The target is Profilin-1B from Acanthamoeba castellanii: SWQTYVDTNLVGTGAVTQAAILGLDGNTWATSAGFAVTPAQGTTLAGAFNNADAIRAGGFDLAGVHYVTLRADDRSIYGKKGAAGVITVKTSKAILVGVYNEKIQPGTAANVVEKLADYLIGQGF

The starting antibody Fv, numbered sequentially along each chain, is: VH: QVQLVQSGAEVKKPGASVKVSCKAFGYTFTDAVIHWVRQAPGQGLEWVGWINPDNGKTNYAQKFQGRVTMTRDTSISTAYMELSRLRSDDTAVYYCARLRMETMALDIWGQGTMVTVSS VL: DIQMTQSPSSVSASVGDRVTIACRASESIGNYLNWYQQRPGKAPQLLIYAASSLHSGVPSRFSGSGSGTDFTLTINSLQPEDFATYYCQQSYRGRHTFGGGTKLEIK

All structures and binding changes here are computational predictions, and none has been checked by measurement.

The first trial is heavy-chain E102->H + light-chain H96->L, and what happens to predicted binding is that it goes down. In CDR-H3, histidine keeps the glutamate's backbone hydrogen bond to target S1 and its packing against S1 and W2. In CDR-L3, leucine cannot replace the hydrogen bond from H96 to target Q123. Heavy-chain D31 also loses its salt bridge to target K93. Either substitution could be responsible, and neither is kept.

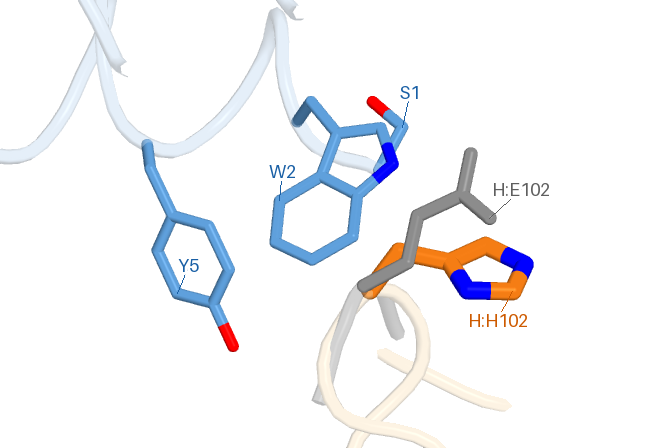
Heavy-chain E102->H, with the old side chain gray, the new one orange, and target S1, W2 and Y5 blue. Only one of the repeated predictions is pictured each time, with dashes for its possible hydrogen bonds; the discussion ignores those that don't recur across predictions.

Predicted binding strength for heavy-chain E102->H alone seems lower than for the starting design. The backbone bond to target S1 survives, but only target W2 still packs against the residue. The heavy-chain D31 salt bridge goes too, as does the hydrogen bond from light-chain Y32 to target N9. So this histidine is costly even with light-chain H96 in place.

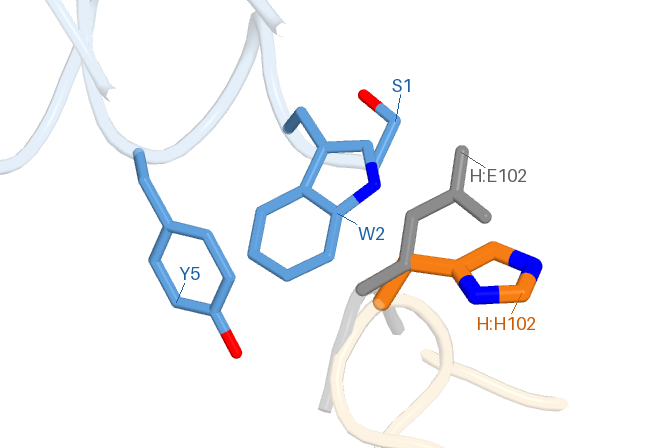
Heavy-chain E102->H beside target S1, W2 and Y5.

For light-chain Y92->H, the computed effect is neutral for binding. This CDR-L3 residue gives up its backbone hydrogen bond to target Q123 and now only grazes Q123 and Y119, while light-chain H96 gains packing against Q123. The heavy-chain D31 salt bridge disappears again, which suggests that its loss alone does not explain the earlier declines. Ties are not carried forward, so the starting design stays.

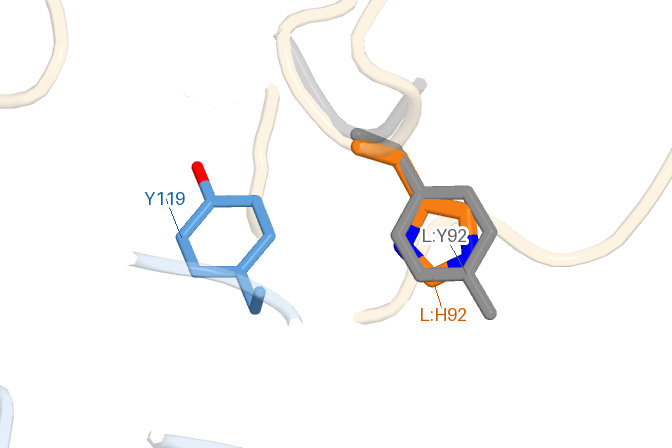
Light-chain Y92->H beside target Y119.

Binding after light-chain Y32->F is predicted to be about the same. Removing the hydroxyl from this CDR-L1 residue removes its hydrogen bond to target N9, but the ring still rests against target Y119. The bond to N9 looks dispensable.

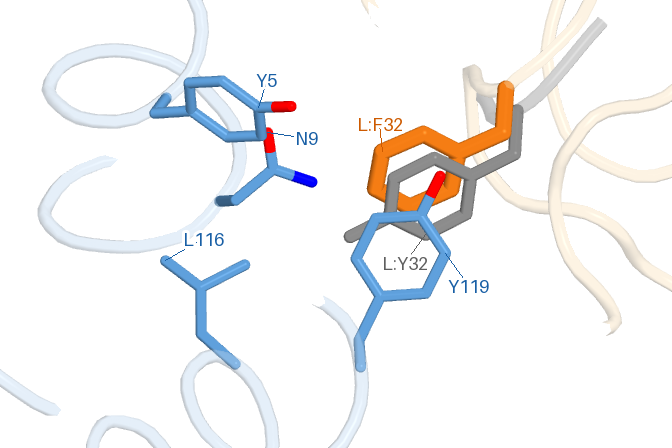
Light-chain Y32->F with target Y5, N9, L116 and Y119.

With heavy-chain M104->F, the binder's modelled hold on the target loosens. This CDR-H3 methionine lies against target Y119, Q123 and F125, and phenylalanine reaches Y5 and L120 as well. However, heavy-chain M101 loses contact with target L120, and its backbone bond to target Y5 passes to heavy-chain T103. The rigid ring may be winning its extra contacts by displacing its neighbors.

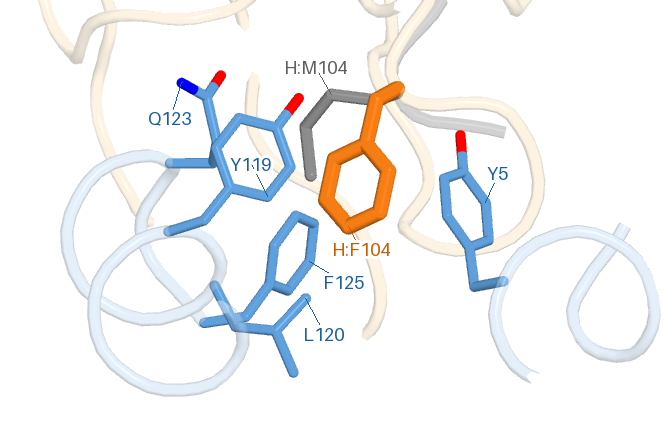
Heavy-chain M104->F among target Y5, Y119, L120, Q123 and F125.

What happens with heavy-chain V33->N is that predicted binding goes up slightly. In CDR-H1, valine packs against target G124 and F125. Asparagine retains the F125 contact and hydrogen-bonds to the backbone of target Q123, so a small amide plausibly suits the exposed backbone near the target's C-terminus. This becomes the best design so far.

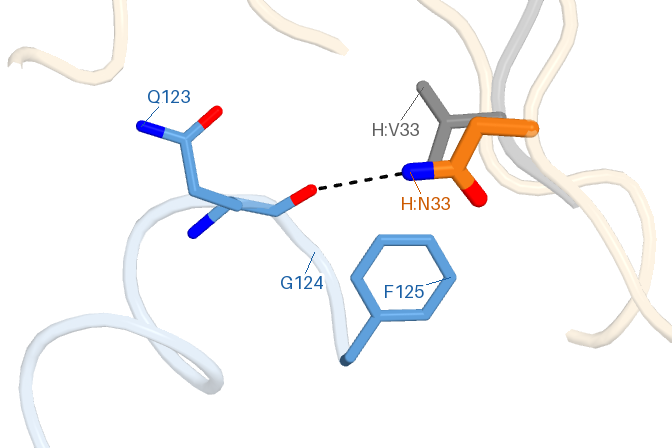
Heavy-chain V33->N with target Q123, G124 and F125.

Computed binding strength for light-chain R93->K seems level with the best design so far. This CDR-L3 residue bonds to target Q123 through its backbone, which lysine does equally well while keeping the positive charge. Arginine stays.

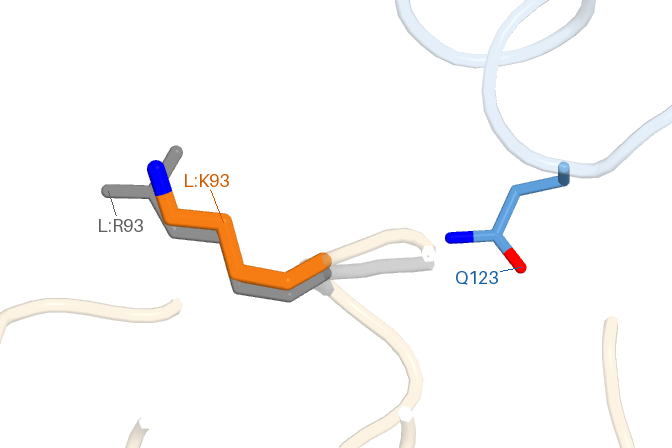
Light-chain R93->K beside target Q123.

Heavy-chain D54->Q comes out neutral for predicted binding. The salt bridge from this CDR-H2 residue to target K93 becomes a hydrogen bond, so an uncharged polar partner appears to serve that lysine about as well. Aspartate is retained.

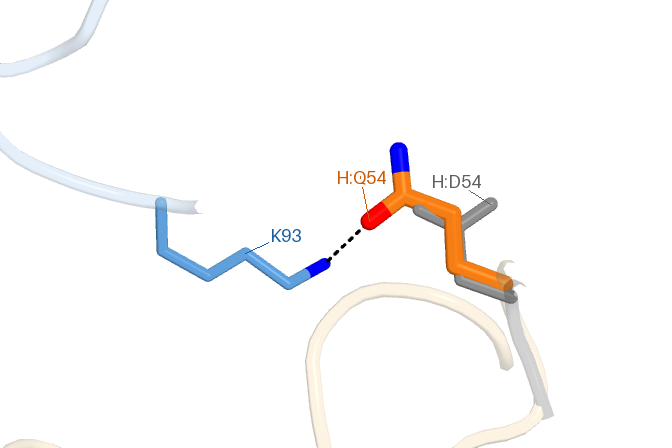
Heavy-chain D54->Q beside target K93.

Binding after light-chain Y32->D is expected to be weaker. Aspartate hydrogen-bonds to target Y119 but gives up the tyrosine's packing there and its bond to target N9. Elsewhere, light-chain Y49 loses its bond to the target S1 backbone, while heavy-chain N33 and N52 gain bonds to target G124 and S92, respectively. Since phenylalanine manages without N9, the likelier problem is the lost packing or the new negative charge.

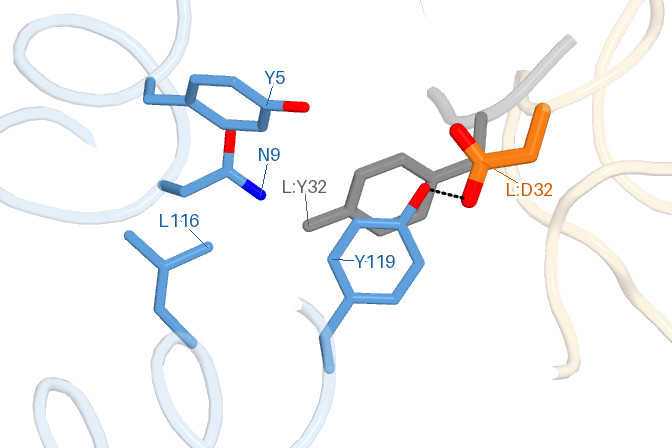
Light-chain Y32->D with target Y5, N9, L116 and Y119.

With heavy-chain M101->L + light-chain Y32->F, the predicted hold on the target is essentially unchanged. In CDR-H3, methionine touches target W2, K93, L120 and F125. Leucine keeps all but K93 and preserves the backbone bond to target Y5, as one might expect of a similar hydrophobic residue. Phenylalanine again stays against target Y119 without the N9 bond. Neither substitution is carried forward.

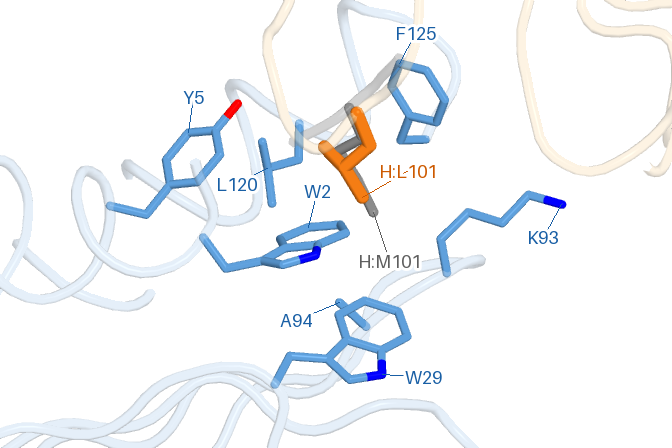
Heavy-chain M101->L among target residues including W2, Y5, K93, L120 and F125.

What happens to modelled binding with light-chain Y32->Q is that it stays put. Glutamine drops the bond to target N9 but both packs against and hydrogen-bonds to target Y119. Light-chain Y49 and Y92 lose their bonds to the target, while light-chain H96 gains packing on target Q123. An aromatic ring seems optional here if the side chain can still lie against Y119.

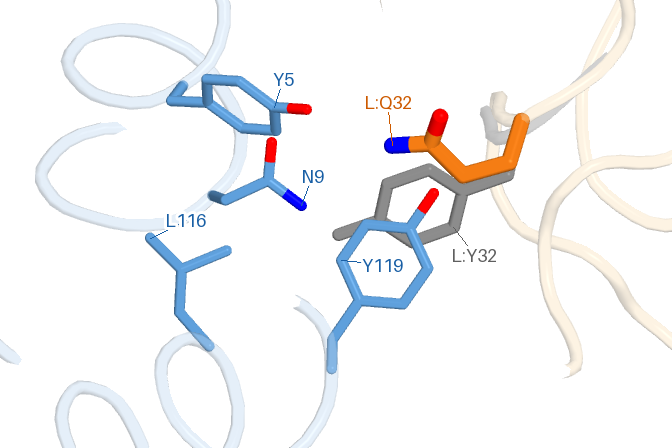
Light-chain Y32->Q with target Y5, N9, L116 and Y119.

Predicted binding strength for light-chain G94->S seems slightly higher than for the best design so far. The CDR-L3 glycine only brushes target G122 and Q123, whereas serine hydrogen-bonds to the G122 backbone. As with heavy-chain N33, a small polar residue finds a backbone partner, which probably accounts for the gain. The substitution is kept alongside N33.

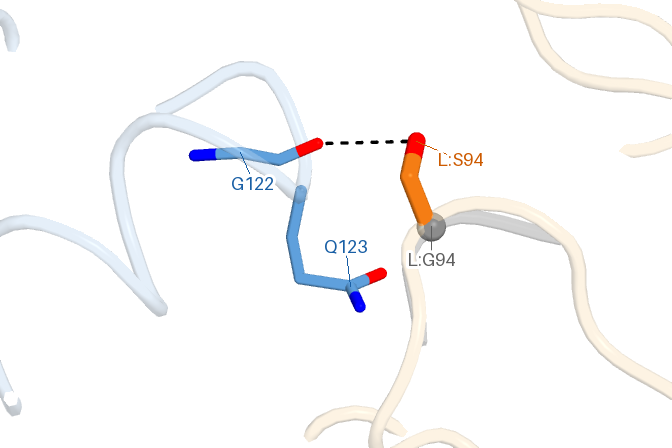
Light-chain G94->S beside target G122 and Q123.

For heavy-chain K57->S, the predicted effect on binding is neutral. This CDR-H2 lysine hardly reaches target I121, and serine makes no lasting contact, which fits a position at the edge of the interface. The bond from light-chain Y49 to target S1 also goes, at no evident cost.

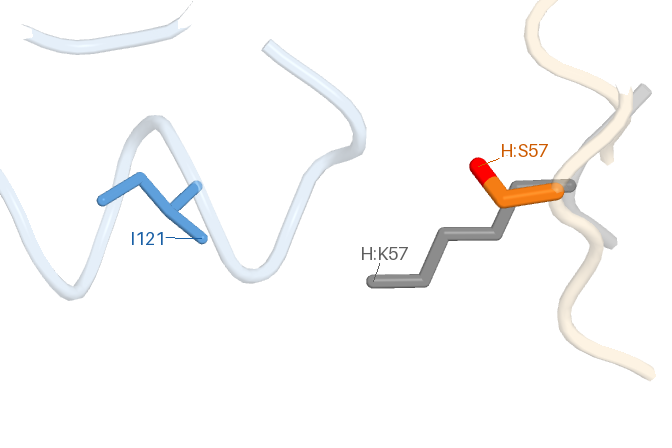
Heavy-chain K57->S near target I121.

Binding after light-chain Y32->R is computed to be about the same. Arginine packs against target Y119, although the bond to target N9 is lost, as is the one from light-chain Y49 to target S1. Every tolerated residue at this position keeps the Y119 packing. Aspartate, the exception, is both short and negative, and these trials cannot separate those properties.

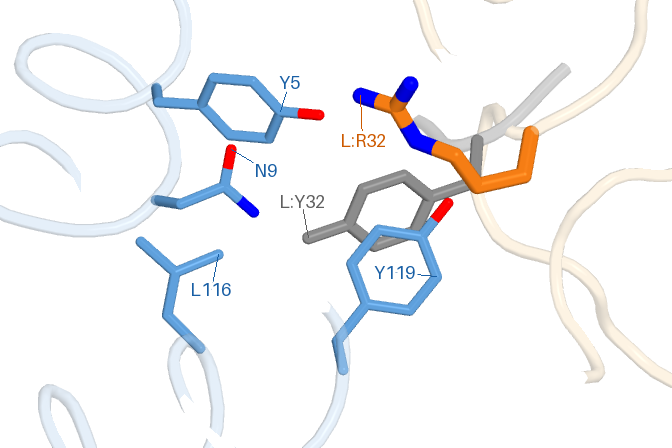
Light-chain Y32->R with target Y5, N9, L116 and Y119.

With heavy-chain M101->T, the binder's predicted hold loosens. Threonine keeps the contacts with target W2 and F125 and the backbone bond to Y5, but no longer reaches K93 or L120. Heavy-chain E102 trades packing on target S1 for a hydrogen bond to W2, and light-chain Y49 lets go of S1. A polar, beta-branched side chain may fit poorly against this largely hydrophobic patch.

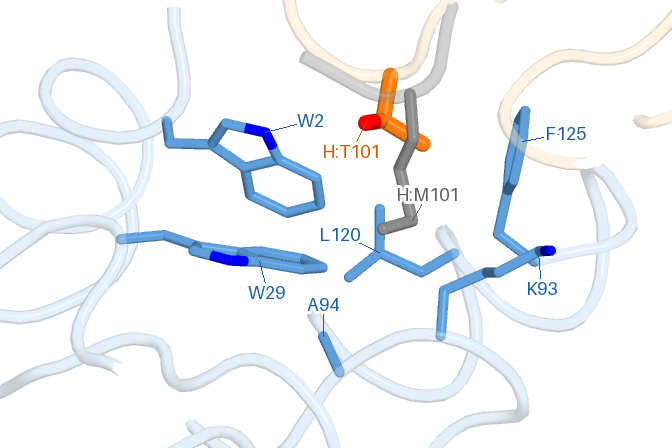
Heavy-chain M101->T among target residues including W2, K93, L120 and F125.

What happens with heavy-chain M101->A + light-chain S91->A is that predicted binding goes up. Heavy-chain A101 touches target W2 and F125 and keeps the backbone bond to Y5, giving up K93 and L120. In CDR-L3, A91 preserves the serine's backbone bonds to target Y119 and Q123. Heavy-chain D54 loses its salt bridge to target K93.

These contacts do not explain the gain, and neither substitution can be credited alone. Still, heavy-chain A101 has the same contacts as threonine, which hints that threonine's trouble lies in its shape or polarity more than its reach. Both alanines join the best design so far.

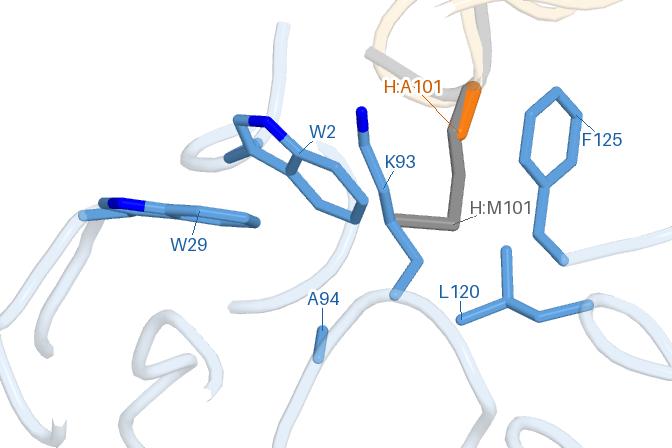
Heavy-chain M101->A among target residues including W2, K93, L120 and F125.

Modelled binding strength for heavy-chain A101->M + light-chain S94->G seems lower than for the best design so far. Methionine regains target K93 and L120, and the heavy-chain D54 salt bridge returns, while glycine loses the bond to target G122. Light-chain A91 is still present, so it does not sustain the full improvement without these partners, but the cost cannot be divided between the two reversions. Both are discarded.

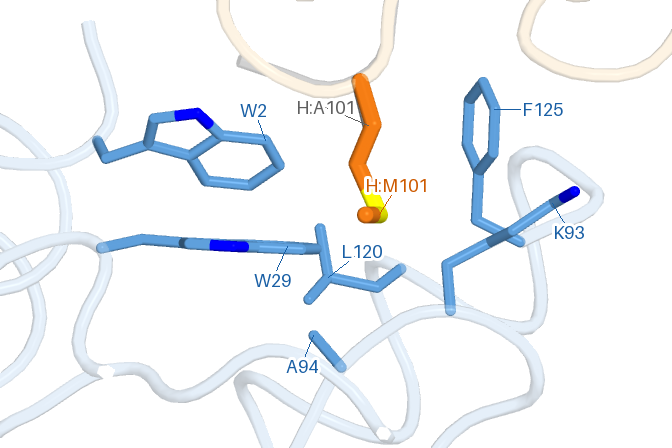
Heavy-chain A101->M among target residues including W2, K93, L120 and F125.

Heavy-chain M104->I comes out neutral for computed binding. Isoleucine covers target Y119, Q123 and F125 just as methionine does. Heavy-chain A101 picks up contact with target K93, and light-chain Y49 loses its bond to target S1. The site appears to accept an aliphatic replacement more readily than phenylalanine's ring. Methionine stays.

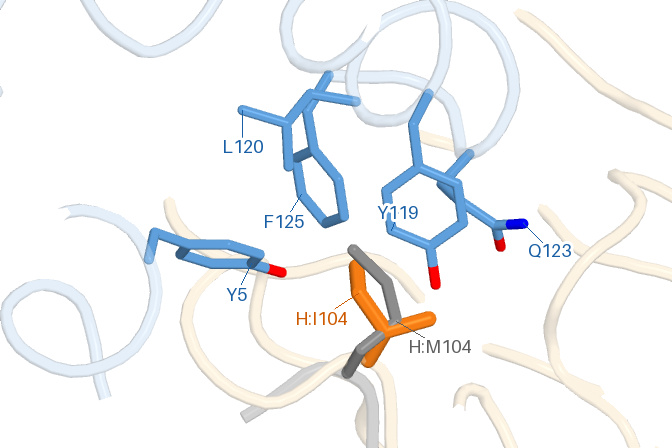
Heavy-chain M104->I among target Y5, Y119, L120, Q123 and F125.

Binding after heavy-chain E102->F is predicted to be far weaker. Phenylalanine still lies against target S1 and W2, but the backbone-to-backbone hydrogen bond with S1 is gone. Histidine keeps that bond and also fares worse, so the glutamate side chain probably matters too. Its charge may suit the target's N-terminus, or rings may fit badly there.

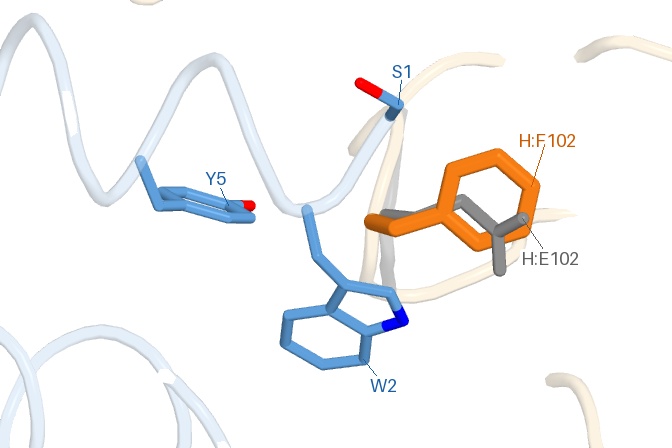
Heavy-chain E102->F beside target S1, W2 and Y5.

The best design overall carries heavy-chain V33->N + heavy-chain M101->A + light-chain S91->A + light-chain G94->S. It is predicted to bind far better than the starting design, and its interface is modelled with confidence.

Its sequence is: VH: QVQLVQSGAEVKKPGASVKVSCKAFGYTFTDANIHWVRQAPGQGLEWVGWINPDNGKTNYAQKFQGRVTMTRDTSISTAYMELSRLRSDDTAVYYCARLRAETMALDIWGQGTMVTVSS VL: DIQMTQSPSSVSASVGDRVTIACRASESIGNYLNWYQQRPGKAPQLLIYAASSLHSGVPSRFSGSGSGTDFTLTINSLQPEDFATYYCQQAYRSRHTFGGGTKLEIK

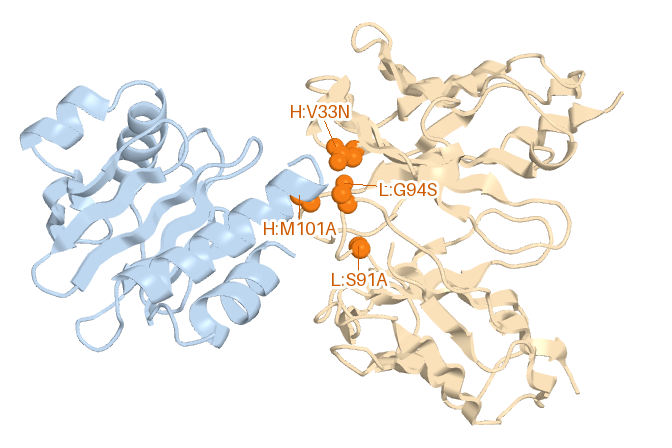
The final complex, with the target pale blue, the binder pale orange, and side chains that differ from the start as orange spheres.

The predictions favor a binder that engages both ends of this target: S1, W2 and Y5 at the N-terminus, and the stretch from Y119 to F125 at the C-terminus. CDR-H3 bridges the two. There, they favor glutamate at heavy-chain 102 with its backbone bonded to target S1, methionine or isoleucine at 104, and alanine at 101 when paired with light-chain A91. Heavy-chain W50, N52 and L99 also contact the C-terminal stretch, though they are never varied.

Around that stretch, the predictions favor small polar residues that bond to the target's backbone, namely heavy-chain N33 and light-chain S94. Target Q123 is held by the backbone of light-chain 91 to 93 and by light-chain H96. Light-chain 32 appears to need a side chain that packs against target Y119, and tyrosine, phenylalanine, glutamine and arginine all qualify. The individual salt bridges to target K93 and the bond to target N9 look expendable. The substitutions to avoid, by these predictions, are histidine and especially phenylalanine at heavy-chain 102, phenylalanine at heavy-chain 104, threonine at heavy-chain 101, and aspartate at light-chain 32.